Engineering a nanobody against translation initiation factor IF-1

The target is bacterial translation initiation factor IF-1.

Target sequence: MQKRDEIEIEGKVIDVLPNTLFRVEIEKSLDVPELVGRVILCHISGKMRMHYIRLLEGDRVRAEMSPKYDLDKGRITFRLK

Starting nanobody sequence: QLQLVESGGGLVQPGGSLRLSCEASGFTFSTVLMAWYRQAPGKQRELVAFIFSSGYTYYADSVKGRFTISRDNAKNTVYLQMNSLRPEDTAIYYCAKFELIRRGNHLTYWGKGTPVTVSS

Co-folded model of the target and the binder:
Amino acid sequence: MQKRDEIEIEGKVIDVLPNTLFRVEIEKSLDVPELVGRVILCHISGKMRMHYIRLLEGDRVRAEMSPKYDLDKGRITFRLK
Amino acid sequence: QLQLVESGGGLVQPGGSLRLSCEASGFTFSTVLMAWYRQAPGKQRELVAFIFSSGYTYYADSVKGRFTISRDNAKNTVYLQMNSLRPEDTAIYYCAKFELIRRGNHLTYWGKGTPVTVSS
Repeated sequence: MQKRDEIEIEGKVIDVLPNTLFRVEIEKSLDVPELVGRVILCHISGKMRMHYIRLLEGDRVRAEMSPKYDLDKGRITFRLK
Repeated sequence: QLQLVESGGGLVQPGGSLRLSCEASGFTFSTVLMAWYRQAPGKQRELVAFIFSSGYTYYADSVKGRFTISRDNAKNTVYLQMNSLRPEDTAIYYCAKFELIRRGNHLTYWGKGTPVTVSS
């Protein structure tokens, strides 16, 4: 069953911003390939925050987008290797 | 030049069905995000459904299970099948094309709209 409210993407952190925000360039989007190449504004998940995960420019991440109001925003859920 | 032409609107009784069409021209249809929005009198325009070029769809909660968005890339057309219509679905329905800008934004291009009235 398709996940109704979220699109999963993978991307690269290209900017580290104040207030735990990051710009992520989308590199892979299986369900929505037209998103590849877009840069979205992301925050980190509460779980990553609880584990003190630090993200740096160049890090690869998995994130979720909700297209309802936020075609331009996402939530980082994992740091990839 | 870019054009979006909606059709299929009209007057229908509650519980009825309508199928809206939006024929697109002036851009490469198969690669773009398309959507339906609606605007009732005195209200802001609201999202009804998105359809991505991949076929991925998203629906507003108010129409989920009753409306189906689809696209036919060979005909440059996006459709909205509207079933189990209710008086609160009364609105002008707009076809939209989204141009996703690489750096954190998008542009929206609107059709002229097709009116839908649901009343007994």

Every structure and every effect on binding described here comes from computation rather than experiment.

Step 1. The starting nanobody, which is the first working design, receives Ser54→Ile/Arg102→Thr/Arg103→Tyr/His106→Val, and predicted affinity decreases. The old side chains offer hydrogen bonds to target Asp31 and Asp72 and salt bridges to target Glu25 and Asp15. The variant cannot be placed reliably on the target, so losing these polar contacts is only a possible cause.

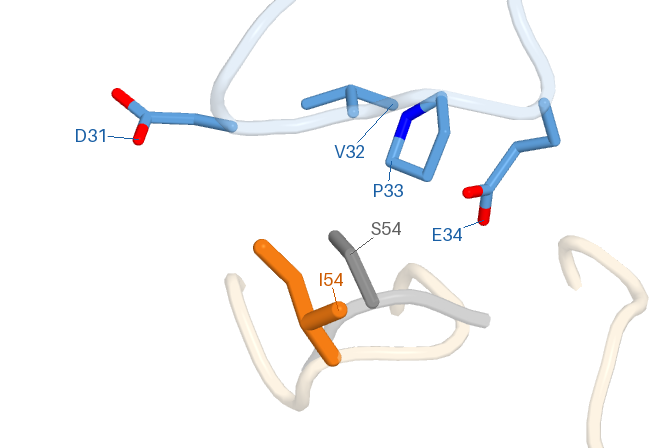
Ser54→Ile near target Asp31, Pro33 and Glu34, with the old side chain gray, the new one orange and target residues blue. Throughout, dashed lines are the polar contacts of just the one model drawn; the text goes by what most predictions agree on, which may be fewer bonds.

Step 2. Arg103→Met/His106→Tyr, both in the binder's CDR3 loop, leaves predicted affinity about the same. Position 103 trades its salt bridge with target Asp15 for packing against target Val39, while position 106 loses its hydrogen bond to target Asp72 and finds no lasting partner. Gains and losses may cancel, and the working design stays as it is.

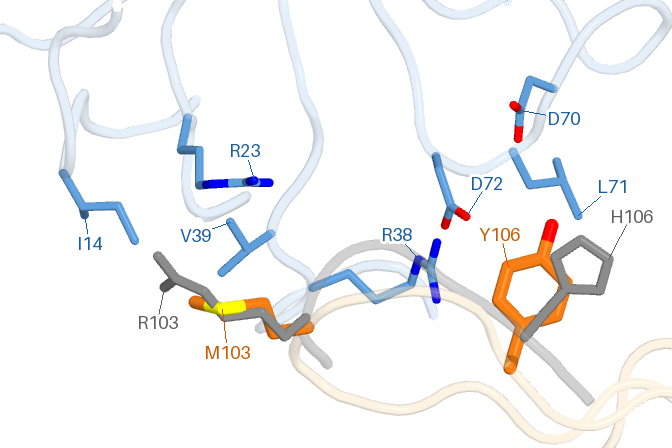
Arg103→Met/His106→Tyr with target Arg23, Val39 and Asp72.

Step 3. With Leu33→Tyr/Asn105→Asp, predicted affinity decreases. In the working design, Leu33 of CDR1 rests on target Leu71, and the backbone of Asn105 hydrogen-bonds to target Arg38. The swaps add bulk at one site and negative charge at the other, but no dependable model shows which matters.

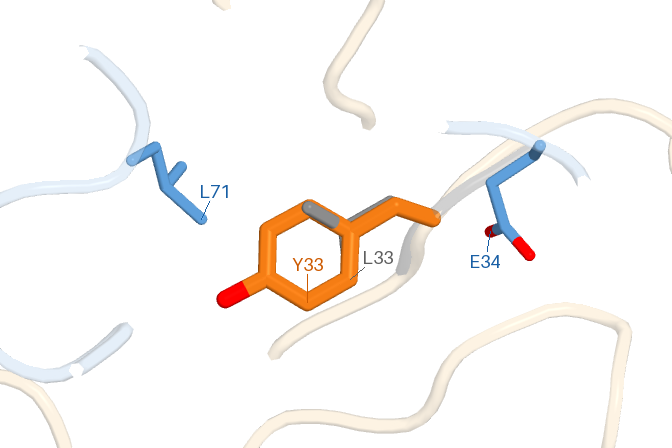
Leu33→Tyr, overlaid on the earlier design's pose, near target Glu34 and Leu71.

Step 4. Phe50→Glu/Ile101→Asp decreases predicted affinity. Phe50 in CDR2 lies against target Pro67, and Ile101 in CDR3 bonds through its backbone to target Arg38. Carboxylates are costly to shield from water, which may make them poor replacements for these nonpolar groups, although their placement is uncertain.

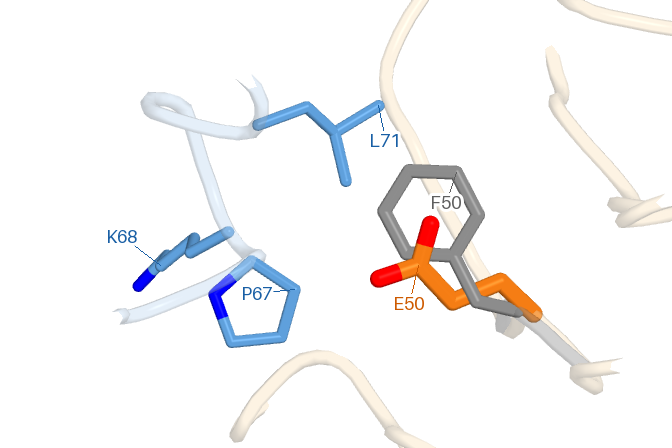
Phe50→Glu, overlaid on the earlier design's pose, beside target Pro67, Lys68 and Leu71.

Step 5. The single swap Leu100→Ile decreases predicted affinity. The binder's leucine packs against target Arg38. Isoleucine is the same size but branches nearer the backbone, so shape may matter here, although the variant yields no trustworthy complex to confirm it.

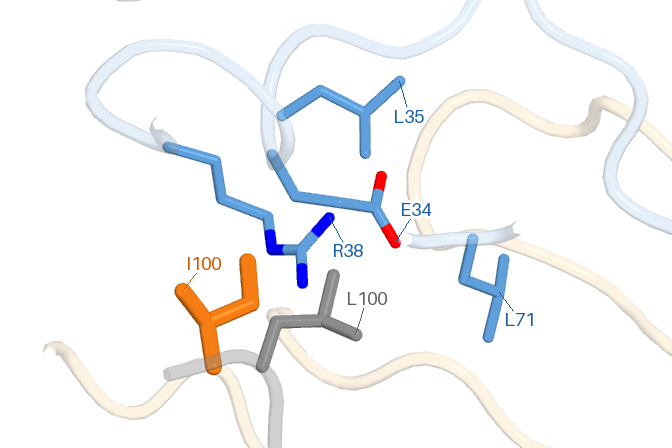
Leu100→Ile, overlaid on the earlier design's pose, near target Leu35 and Arg38.

Step 6. When His106→Tyr is made alone, predicted affinity decreases. The swap removes the histidine that hydrogen-bonds to target Asp72, and the new binding geometry is unresolved. Comparison with step 2 suggests that Met103 compensates for the tyrosine in that variant.

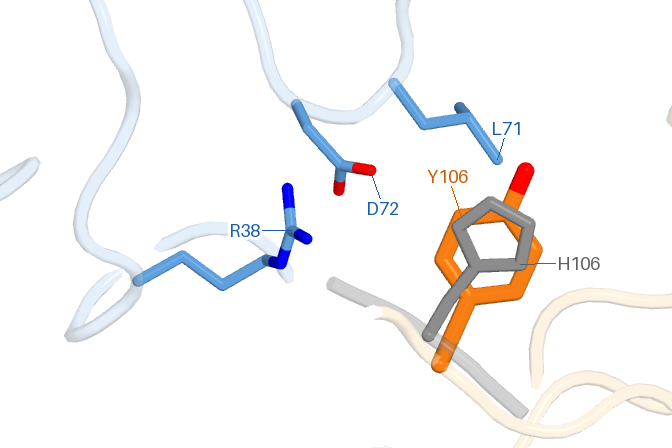
His106→Tyr, overlaid on the earlier design's pose, with target Arg38, Leu71 and Asp72.

Step 7. After Ser54→Lys/Gly104→Tyr, predicted affinity decreases. Both original residues are small and hydrogen-bond to the target's backbone, Ser54 at Asp31 and Gly104 at Val39. Large side chains may obstruct such close approaches, but the variant's position is too uncertain to tell.

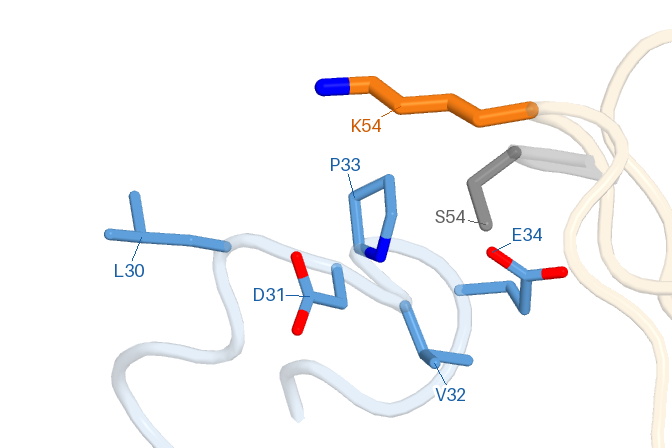
Ser54→Lys beside the target stretch from Leu30 to Glu34.

Step 8. With Tyr56→Phe/Asn105→Gly, predicted affinity increases. Phe56 keeps the ring's contacts with target Ile7, Asp31 and Val32 and adds Gln2. The backbone of Gly105 still bonds to target Arg38 and now reaches Asp72, although the binder's His106 loses its bond to that residue and Leu33 and Phe52 lose some packing. A less polar ring and a more flexible loop could each help. The pair enters the working design.

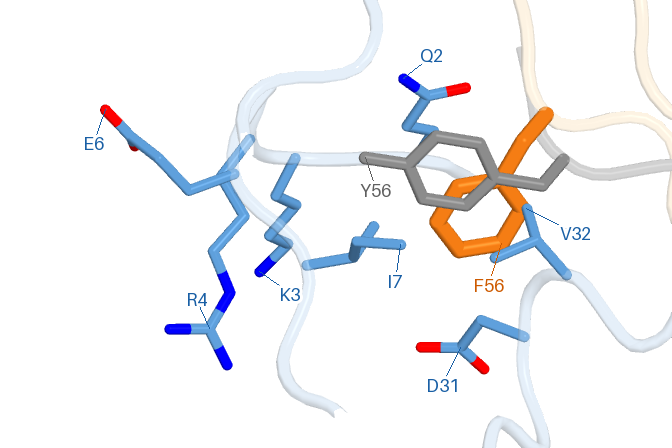
Tyr56→Phe among target Gln2, Ile7, Asp31 and Val32.

Step 9. Tyr58→Val, in CDR2, increases predicted affinity greatly. The tyrosine touches target Asp5, Pro67 and Lys68 and bonds to the Asp5 backbone, whereas valine touches only Lys68. Elsewhere some contacts lapse, but binder Leu33 and Phe50 gain packing against target Leu71, and binder Leu47 against target Lys68. The smaller side chain may let neighboring nonpolar groups settle more favorably. Val58 is carried forward.

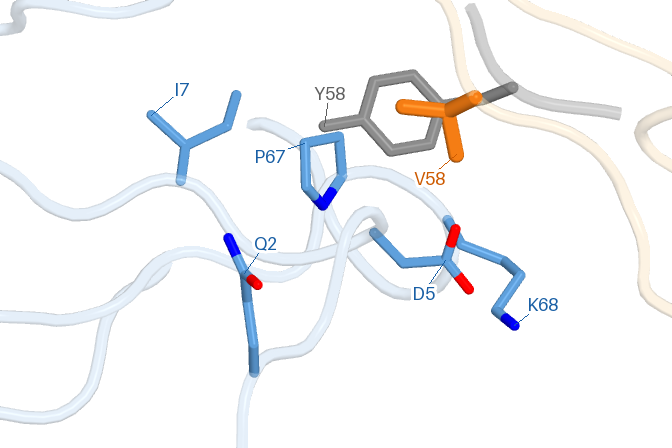
Tyr58→Val with target Asp5, Pro67 and Lys68.

Step 10. Ser53→Ala/Val58→Asp/Phe98→Val/Arg103→Lys increases predicted affinity. Asp58 lies against target Pro67 and Lys68 and adds a hydrogen bond to the Lys68 backbone, while Ala53 preserves a backbone bond to target Glu34. Val98 largely withdraws from target Leu71, and position 103 still only grazes target Val39. Framework Asp61 also gains a bond to target Tyr69. The new hydrogen bonds may contribute, but no swap is isolated, and all four join the working design.

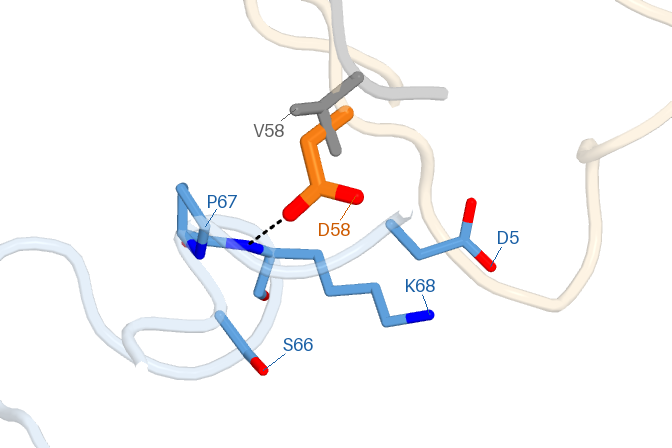
Val58→Asp near target Ser66, Pro67 and Lys68.

Step 11. His106→Tyr is tried on this new background, and predicted affinity decreases. Either ring packs against target Leu71 and Asp72, but only histidine hydrogen-bonds to Asp72. Its ring nitrogen appears to be placed where tyrosine cannot substitute, and new backbone bonds from binder Ile101 and Gly105 do not make up the difference.

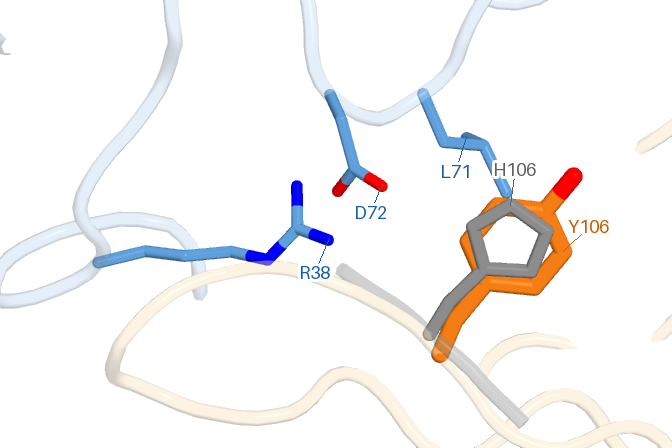
His106→Tyr beside target Arg38, Leu71 and Asp72.

Step 12. With Phe50→Asp/Ser54→Lys/Arg102→Gln/Gly105→Asn, predicted affinity decreases sharply. The swaps remove the ring covering target Pro67, Lys68 and Leu71, the serine bonded to target Asp31 and Glu34, and the salt bridge to target Glu25, and they reverse part of step 8. No reliable arrangement emerges, so the loss cannot be apportioned.

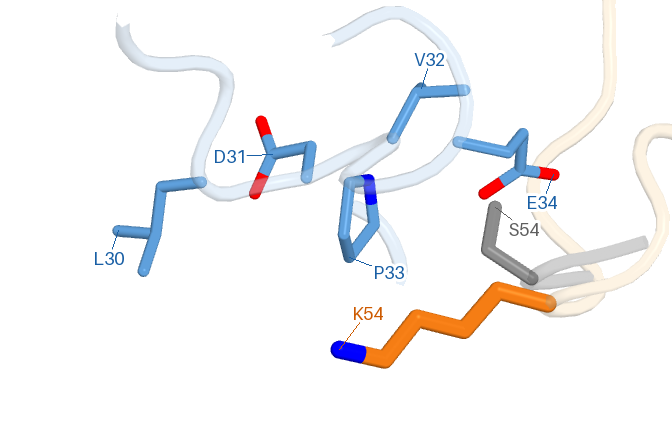
Ser54→Lys, overlaid on the earlier design's pose, near target Asp31, Pro33 and Glu34.

Step 13. Arg102→Ser leaves predicted affinity essentially unchanged. Serine gives up the salt bridge to target Glu25 and the packing against Gly37, yet keeps the backbone-to-backbone hydrogen bond with target Val39. The main chain may be what counts here, since a salt bridge often barely repays the cost of taking its charges out of water. The working design retains arginine.

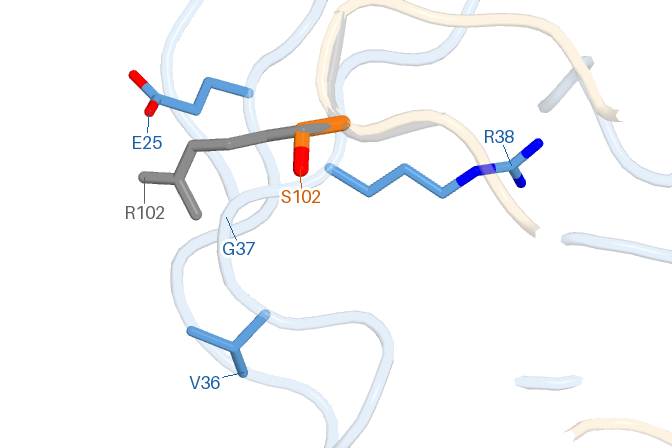
Arg102→Ser with target Glu25, Gly37 and Arg38.

Step 14. Asp58→Ser/Leu100→Val/Lys103→Leu/His106→Phe brings a large decrease in predicted affinity. Ser58 keeps the bond to the backbone of target Lys68 but no longer packs against that residue, and Phe106 cannot hydrogen-bond to target Asp72. Val100 still meets target Arg38, and Leu103 remains marginal. These modest changes do not readily explain so large a loss, although steps 5 and 11 point toward positions 100 and 106.

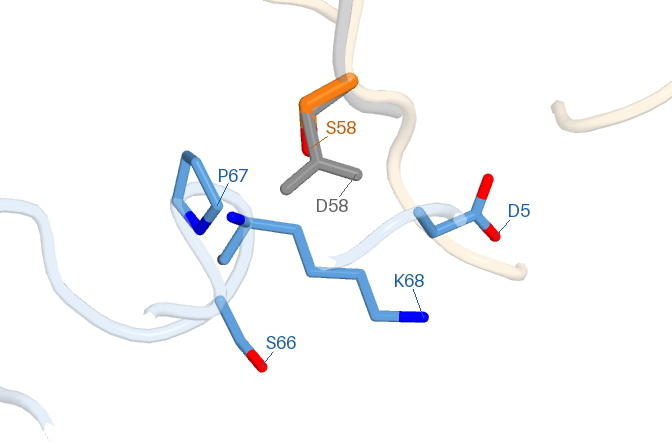
Asp58→Ser near target Asp5, Pro67 and Lys68.

Step 15. After Phe52→Tyr/Phe56→Ile, predicted affinity decreases steeply. Both phenylalanines cover target Ile7 and Val32, and neither replacement reaches Ile7. Tyr52 also trades target Pro67 for Glu34, while Ile56 retains only Val32. Adding a hydroxyl to one ring and removing the other ring probably spoils the fit to this hydrophobic patch.

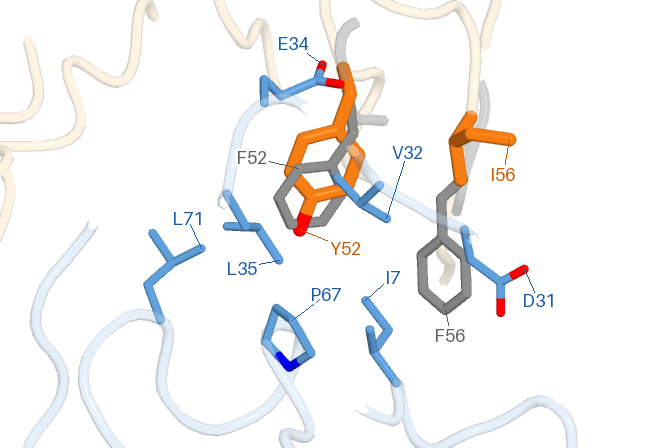
Phe52→Tyr/Phe56→Ile among target Ile7, Val32, Glu34 and Pro67.

Step 16. Phe56→Tyr/Asp58→Thr/Tyr59→Asp/Ile101→Thr decreases predicted affinity. Tyr56 bonds to the backbone of target Arg4, Asp59 forms a salt bridge with target Lys3, and the Thr101 backbone bonds to target Arg38. However, position 56 loses target Gln2 and Asp31, position 58 loses target Pro67 and its bond to Lys68, and binder Phe52 leaves target Ile7. The added polar contacts seem not to repay these losses.

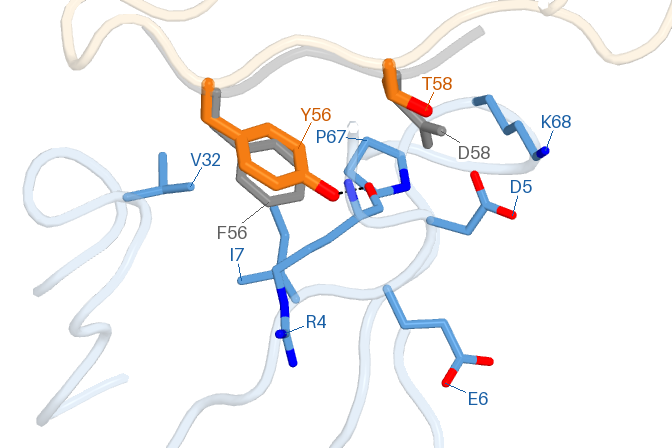
Phe56→Tyr/Asp58→Thr with target Arg4, Ile7, Val32 and Lys68.

Step 17. With Phe56→Leu/Tyr59→Met/Arg102→Leu/Gly104→Glu, predicted affinity decreases greatly. Leu56 holds target Ile7 and Val32 but misses Gln2 and Asp31, and Met59 stays peripheral. Leu102 makes no stable contact, and the backbone bond to target Val39 passes to binder Lys103, while Glu104 pairs with target Arg23. Reduced packing in CDR2, a shifted CDR3, or both may outweigh that new salt bridge.

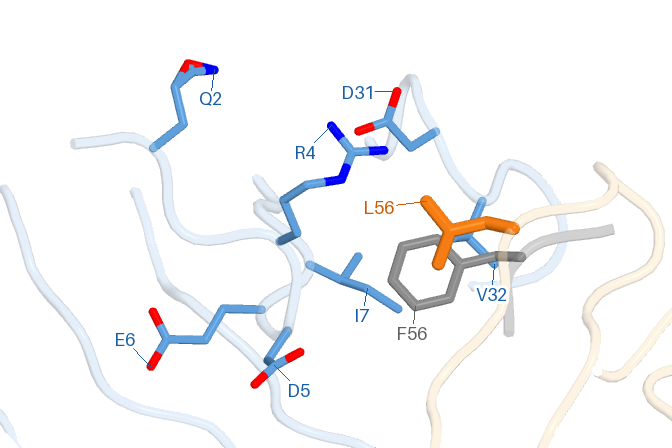
Phe56→Leu among target Gln2, Ile7, Asp31 and Val32.

Step 18. Under Phe50→Leu/Val98→Asn, predicted affinity holds roughly steady. Leu50 keeps target Pro67 but gives up Lys68 and Leu71, while Asn98 comes into fuller contact with Leu71. One position may be covering for the other. Neither swap is kept.

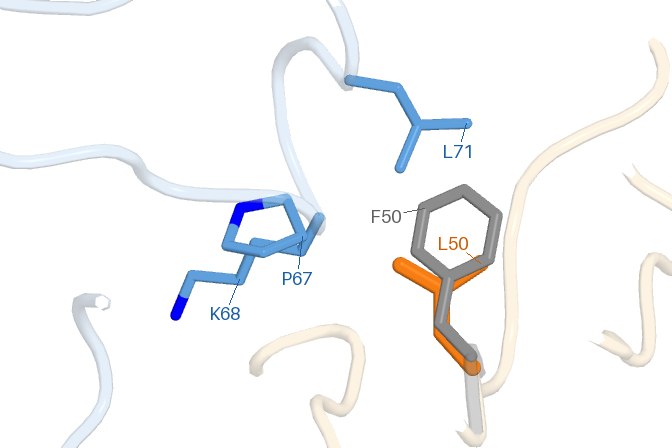
Phe50→Leu beside target Pro67, Lys68 and Leu71.

Step 19. Leu100→Glu/Arg102→Gln decreases predicted affinity sharply. Glutamate might be expected to pair with target Arg38, but no credible complex results. Because step 13 suggests that the Arg102 side chain is dispensable, suspicion falls on the loss of leucine's packing against Arg38, although an effect of glutamine cannot be excluded.

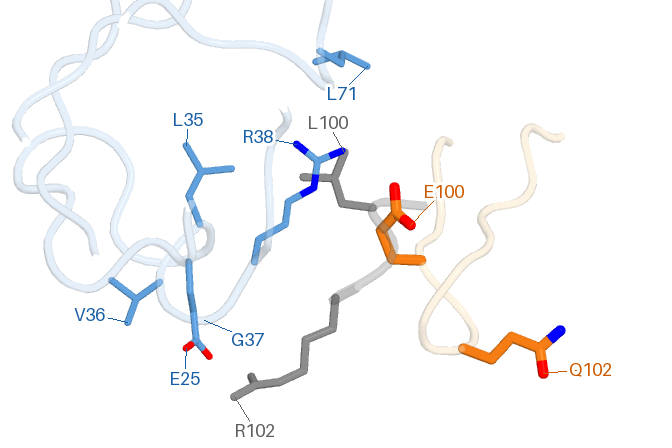
Leu100→Glu/Arg102→Gln, overlaid on the earlier design's pose, near target Glu25, Leu35 and Arg38.

The best design overall is the one from step 10. It carries Ser53→Ala/Tyr56→Phe/Tyr58→Asp/Phe98→Val/Arg103→Lys/Asn105→Gly, its interface is modelled with confidence, and its predicted affinity is far above that of the starting nanobody.

Final sequence: QLQLVESGGGLVQPGGSLRLSCEASGFTFSTVLMAWYRQAPGKQRELVAFIFASGFTDYADSVKGRFTISRDNAKNTVYLQMNSLRPEDTAIYYCAKVELIRKGGHLTYWGKGTPVTVSS

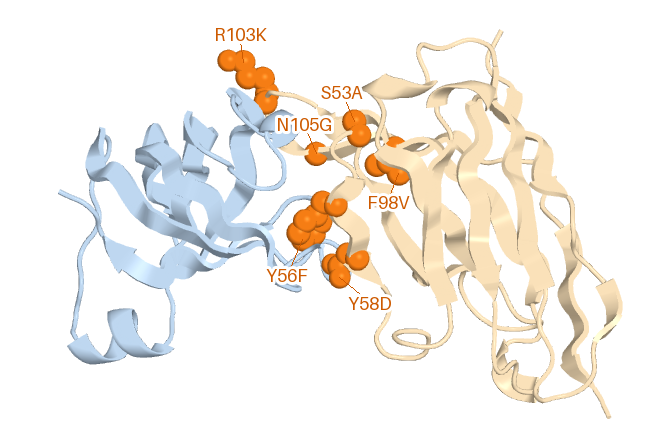
The final complex, with the target pale blue, the binder pale orange and side chains that differ from the start as orange spheres.

Against IF-1, the predictions favor a nonpolar CDR2 face, with binder Phe52 and Phe56 over target Ile7 and Val32, and a hydrophobic residue at 50 against target Pro67. Small residues at 53 and 54 accompany hydrogen bonding to the target's Asp31 to Glu34 stretch. The clearest single gain comes from shrinking binder position 58, where valine far outperforms tyrosine and the best design uses aspartate to bond to the backbone of target Lys68.

In CDR3, the predictions favor leucine at 100 against target Arg38, histidine at 106 for target Asp72, and backbone hydrogen bonds from position 102 and Gly105 to target Val39 and Arg38, respectively. Position 102 accepts serine as well as arginine. Isoleucine at 100 and tyrosine at 106 are each disfavored alone. Acidic residues at 50 or 100, bulky ones at 54 or 104, and aliphatic ones at 56 also look best avoided, though that evidence comes only from combined swaps. Overall, the predictions reward well-fitted packing and well-placed hydrogen bonds more consistently than added salt bridges.